Biochemist: A lone isoleucine, on a strand among mostly polar neighbours, stands out at this site on YhbY, a ribosome assembly RNA-binding protein from Gemmatimonadota.

The target sequence is: MTTSPTTGKERAQLRAEANRLTATVHVGHQGADDSAVRSLDDVLRTQELVKVSLSKNAETNPKELARQLAVSTRSEVVQVIGRTATFYRHNPKLKRKDGVRPRV

The starting design, a 90-residue minibinder, is: DDEDDEEEDEEEDEFERDLRWAYRFYNALDRIDDEIWRLAARNGGNYYFDREYKDFKKRRKYYYDLYTRLIRELLRYEEEEERRRRRRRD

Modelled complex:
């Protein structure tokens, strides 16, 4: 069970933040393998919102690939547009500057 | 007067309307991406010059531009609202 930022305003805010991100994780031809999961998980430890570039040659549909990555990293898919996917994972250890804007 | 500052509802109405349109544009993008995926799977190879693919790309660009512009406007609304809240506290 994941606590989702499911309100329309919260999702819109996450998606607006995602539009400003550059993909810092690339998922290759092998899809959601151990290397891809580890890479995404590592970045999610220090950033609550992470954009990922997905390979054109993956057998798996980009949306399904994003879903697999989200399950494996216990994160939430914020959006999938073309071959990029953005993931959110709340990290209560992060300061405001390191993550998505915390609630006050 | 527990919700007295809800008088900013006019801005909220515009925000909620824009939010609903952003969802619609995203859903349109999502459906177009599904169709592009089906085209790629059906052709198995070089579909870049396919007229159907080019039509999907043109429609995708249209909705992508609308979506990204609207999402930027929604972020701007939230930033302005936060500044107003800070001003009231001061």

How do they meet?

Structural biologist: Two binder helices lie against the target, with Tyr26 from the first and Tyr64 and Tyr67 from the second gathered around that isoleucine, Ile81. Every structure and binding outcome here is computed rather than measured.

Biochemist: How does the A40E mutation alter the interaction?

Structural biologist: The predicted interaction is enhanced. Ala40, on the binder's first helix, has no steady target contact, whereas glutamate forms a salt bridge with the target's Arg83. The longer, negative side chain probably supplies a partner that alanine cannot. This variant becomes the running best, on which the next mutation is made.

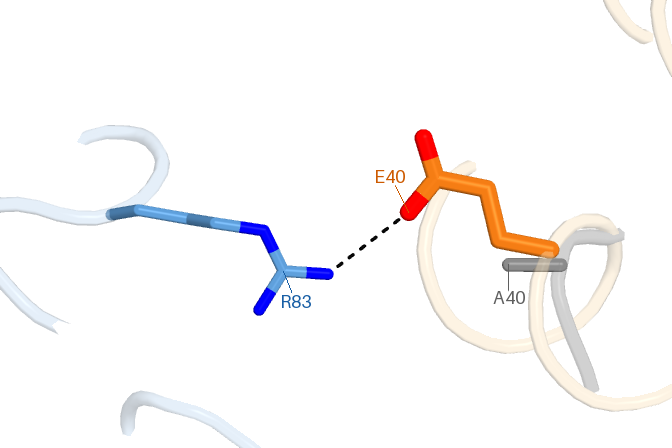
A40E beside target Arg83, with the old side chain in gray, the new one in orange and target residues in blue. Each close-up shows one of several predicted models, with close polar atoms joined by dashes; a bond that most other predictions lack is treated as absent in the text.

Biochemist: Does R60H make the binder stickier?

Structural biologist: Yes, it is predicted to be stickier. Arginine and histidine at this second-helix position both only graze the target's Ile81 and Gly82, so the local contacts don't explain it. Elsewhere, binder Leu29 now rests against Ile81, and binder Glu78 touches and hydrogen-bonds to target Gln13, which suggests an indirect effect on fit. R60H is kept alongside A40E.

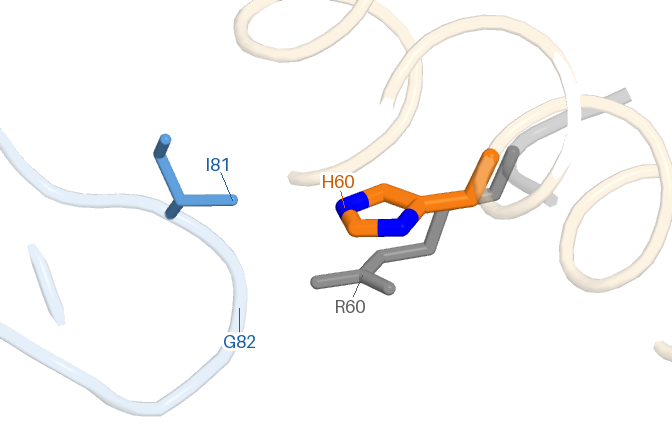
R60H near target Ile81 and Gly82.

Biochemist: Is the D4L variant stronger or weaker than the running best?

Structural biologist: Neither, it is modelled about on par. Near the start of the binder's first helix, neither aspartate nor leucine holds a contact with the target. Asp4 stays.

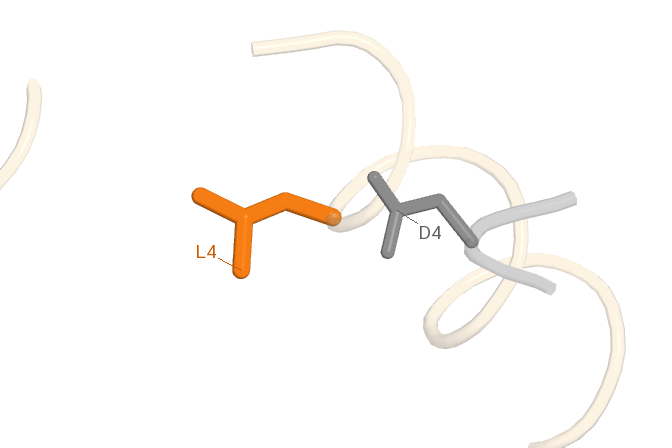
D4L, with the old binder laid onto the new pose and no target residue close enough to draw.

Biochemist: What is the impact of E82L on binding strength?

Structural biologist: Predicted strength is unaffected. Glu82, on the binder's second helix, has no steady partner on the target, and the hydrophobic leucine finds none either. The mutation is dropped.

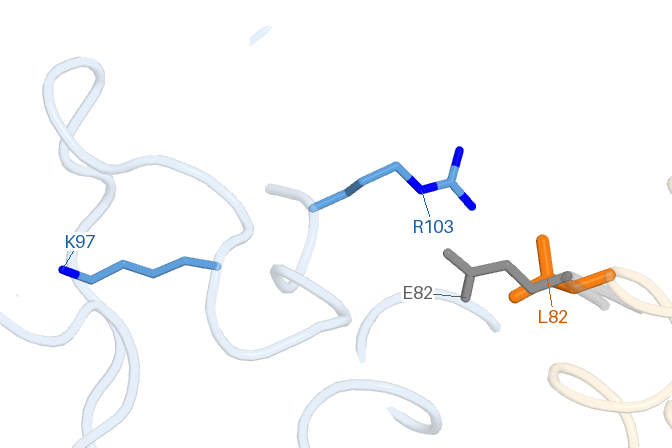
E82L with target Lys97 and Arg103.

Biochemist: What does I71V do to the interaction?

Structural biologist: It leaves the computed interaction essentially unaltered. Ile71, on the binder's second helix, lies against the target's Arg15, Ala16 and Asn19. Valine, one carbon smaller, reaches only Ala16, and binder Tyr47 also loses a hydrogen bond to target Lys56. Those contacts seem to add little on balance. The running best is unchanged.

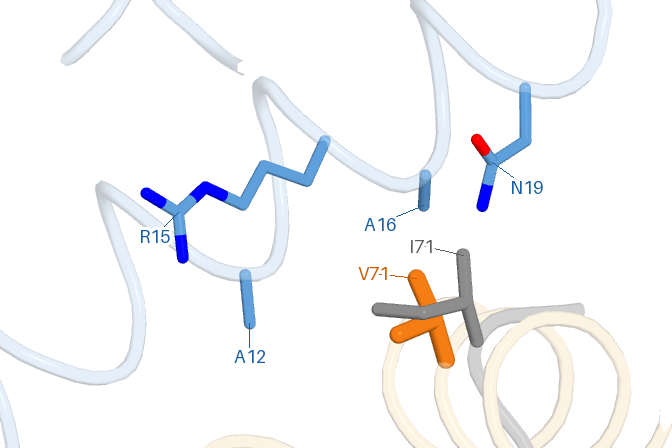
I71V facing target Ala12, Arg15, Ala16 and Asn19.

Biochemist: Is the binder any stickier with Y47E?

Structural biologist: No, about equally sticky in the prediction. Tyr47, in a binder loop, leans on the target's Lys56 and hydrogen-bonds to it. Glutamate makes a salt bridge there instead, while binder Glu78 loses its hydrogen bond to target Gln13. The exchange appears roughly even, and Tyr47 stays.

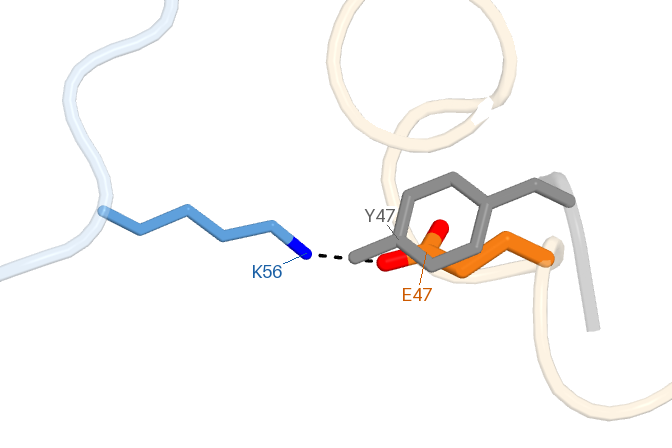
Y47E beside target Lys56.

Biochemist: Does the W37N variant bind more strongly or more weakly than the running best?

Structural biologist: More weakly, by prediction. Trp37, on the binder's first helix, spreads across the target's Thr60, Asn61 and Pro62, where a loop enters a helix. Asparagine touches only Asn61, so losing the broad ring is the likely cost. The binder also loses Tyr47's hydrogen bond to target Lys56 and Glu78's packing against target Gln13. Trp37 is retained.

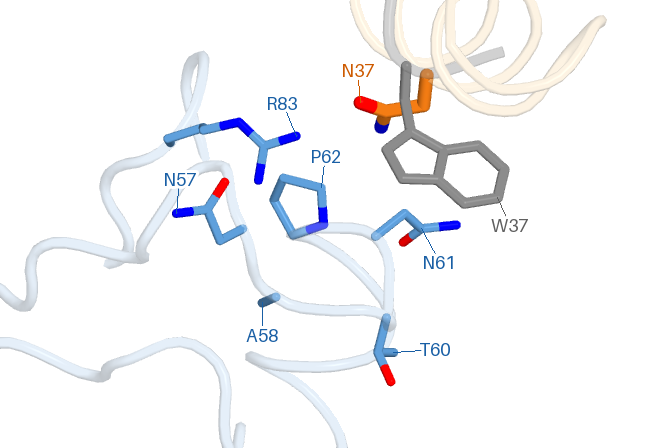
W37N among target residues including Thr60, Asn61, Pro62 and Arg83.

Biochemist: How does Y47R affect binding strength?

Structural biologist: Computed strength is about the same. Arginine gives up the binder loop's contact with target Lys56, plausibly because both are positive. Binder Glu78 gains packing against target Lys9 but loses its hydrogen bond to Gln13. Binder Tyr23's hydrogen bond to the target's Gly8 backbone also goes, as does binder Glu79's salt bridge with target Arg20. The contacts don't explain why so many losses cost so little. The mutation is not kept.

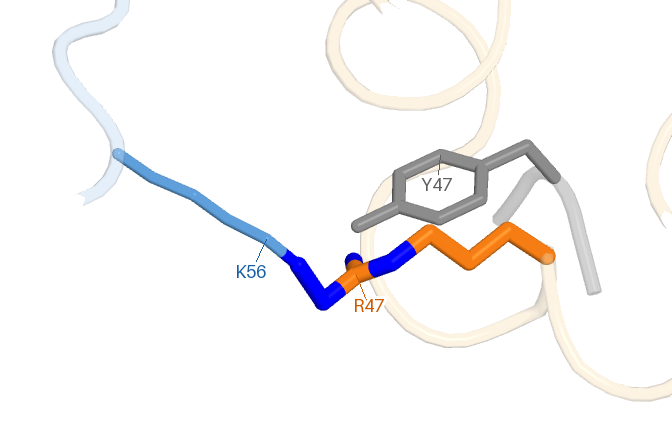
Y47R with target Lys56.

Biochemist: How does I71G change the interaction?

Structural biologist: The modelled interaction is enhanced. Isoleucine's contacts with target Arg15, Ala16 and Asn19 shrink to a faint brush with Ala16. However, binder Tyr67 now meets Asn19, and binder Asp30 trades packing against target Lys63 for a backbone hydrogen bond to it. Binder Glu78 stops packing against target Gln13. Removing the whole side chain may let the helices settle in a way that valine, still branched, does not allow. I71G joins the running best.

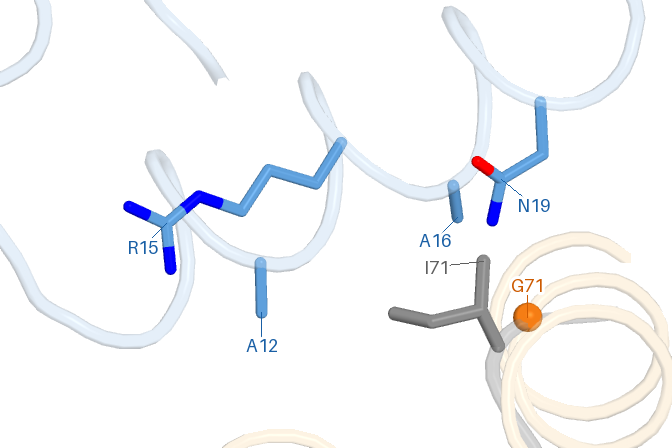
I71G facing target Ala12, Arg15, Ala16 and Asn19.

Biochemist: Does E16D make it stickier?

Structural biologist: No, it is expected to be about as sticky. This shortens an acidic side chain on the binder's first helix, and neither version steadily engages the target. Glu16 stays.

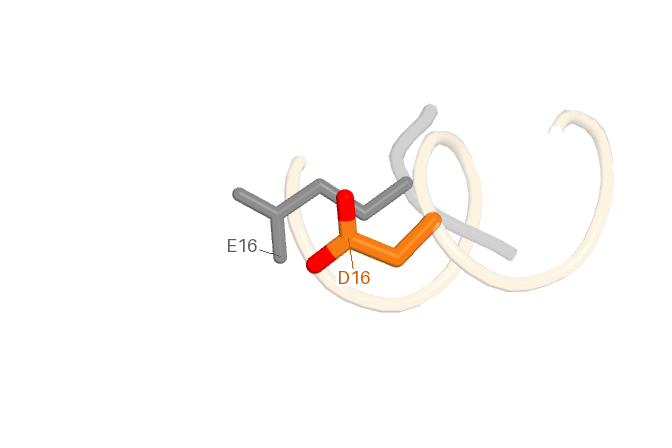
E16D, with no target residue close enough to draw.

Biochemist: Is the Y64F variant stronger or weaker than the running best?

Structural biologist: Neither, the two are predicted to be about level. Both rings sit against the target's Ile81, suggesting that the hydroxyl contributes little to this hydrophobic contact. The binder keeps Tyr64.

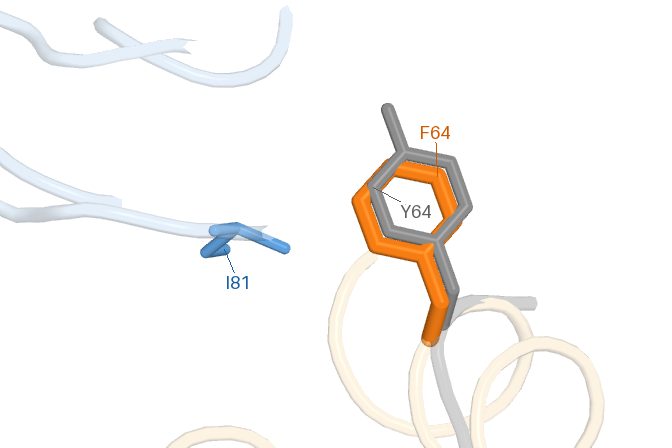
Y64F beside target Ile81.

Biochemist: What happens to binding strength with N27D?

Structural biologist: It is unaffected in the prediction. The mutation adds a negative charge to the binder's first helix, but neither amide nor acid has a lasting target contact. Asn27 stays.

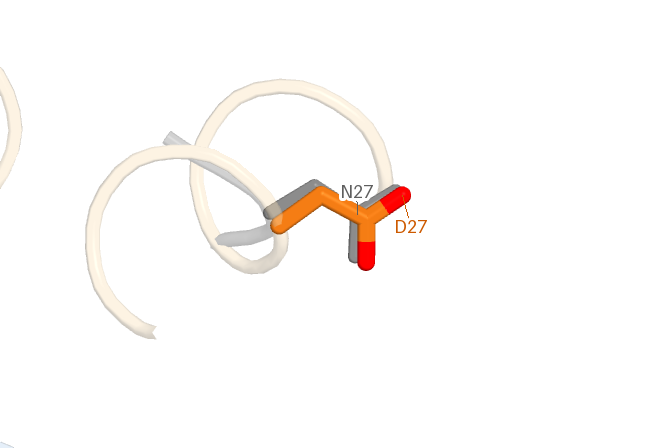
N27D, with no target residue near enough to show.

Biochemist: How does D30S alter the interaction?

Structural biologist: The predicted interaction is greatly diminished. Asp30, on the binder's first helix, holds the target's Lys63 through a salt bridge and a backbone hydrogen bond. With serine, the binder cannot be placed reliably, so its new contacts are unknown. A short, neutral side chain cannot replace the charge pairing, which is the likely explanation. Asp30 is retained.

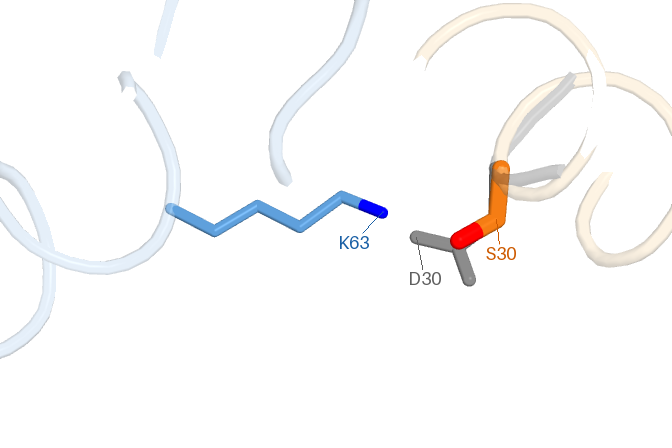
D30S with target Lys63, the variant laid onto the earlier design's pose.

Biochemist: Does T68L give a stickier binder?

Structural biologist: No, about equally sticky as modelled. Threonine and leucine on the binder's second helix both touch the target's Asn19, and that polar partner probably offers little reward for extra hydrophobic bulk. Thr68 stays.

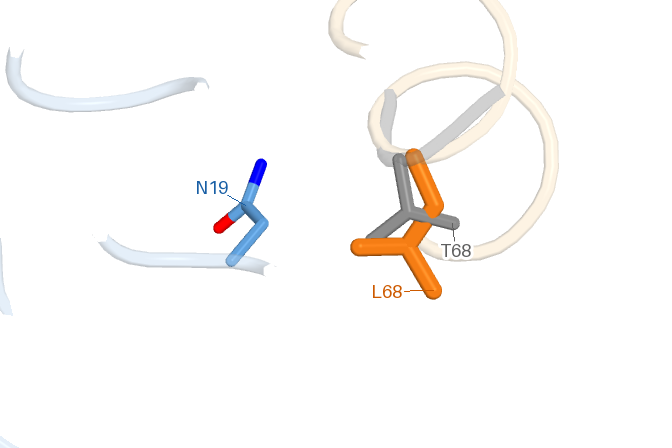
T68L beside target Asn19.

Biochemist: And is the F15V variant stronger or weaker than the running best?

Structural biologist: Its computed binding is about on par. Phe15, on the binder's first helix, lies against the target's Lys9, and the smaller valine loses that contact. It therefore seems dispensable, though without a gain the mutation is left out.

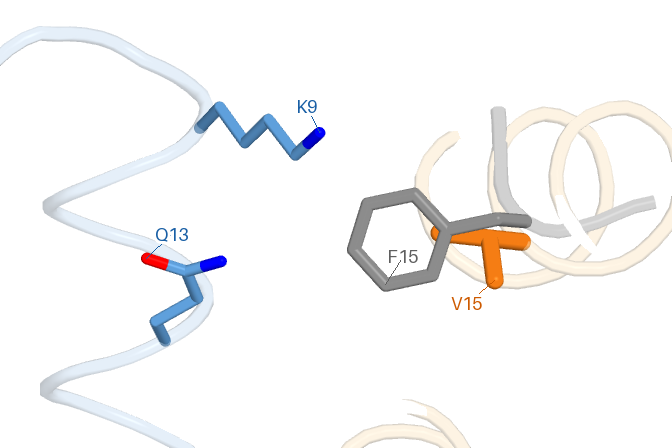
F15V near target Lys9 and Gln13.

Biochemist: What is the impact of W37R on binding strength?

Structural biologist: Predicted strength decreases sharply. In the running best, Trp37 covers the target's Glu59, Thr60, Asn61 and Pro62. With arginine, no trustworthy arrangement of the complex emerges. Together with the asparagine result, this suggests that the patch needs a broad aromatic face, which neither a small amide nor a long, charged side chain supplies. Trp37 stays.

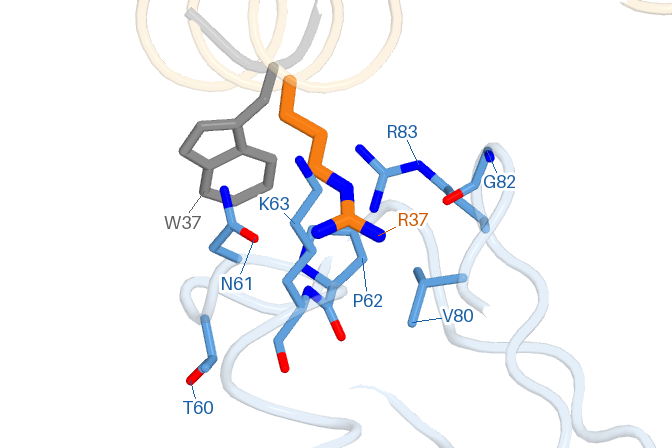
W37R near target residues including Thr60, Asn61, Pro62, Lys63 and Arg83, the variant laid onto the earlier design's pose.

Biochemist: Which design is best overall?

Structural biologist: The one carrying A40E, R60H and I71G. It is predicted to bind far better than the start, and its interface is modelled with confidence.

Its sequence is: DDEDDEEEDEEEDEFERDLRWAYRFYNALDRIDDEIWRLEARNGGNYYFDREYKDFKKRHKYYYDLYTRLGRELLRYEEEEERRRRRRRD

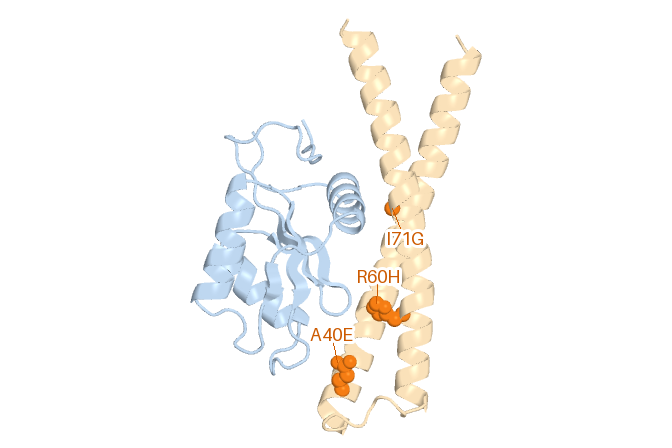
The whole final complex, with the target in pale blue, the binder in pale orange and the side chains that differ from the start as orange spheres.

Biochemist: So what does this target want from a binder?

Structural biologist: The predictions favor a first helix with a broad aromatic, Trp37, over the target's Glu59 to Pro62, and acids facing its basic residues: Asp30 for Lys63 and Glu40 for Arg83. Binder Asp34 also pairs with Lys63, while binder Tyr26, Leu29, Tyr64 and Tyr67 surround target Ile81. Of those five, only position 64 is varied, and phenylalanine serves about equally well.

On the binder's second helix, the predictions favor histidine over arginine at 60 and glycine over the branched side chains tried at 71, though both benefits may be indirect. They argue against replacing Trp37 with a polar or charged residue, or removing Asp30's charge. Mutations at binder positions 4, 15, 16, 27, 47, 68 and 82 make little predicted difference, even where a contact is gained or lost.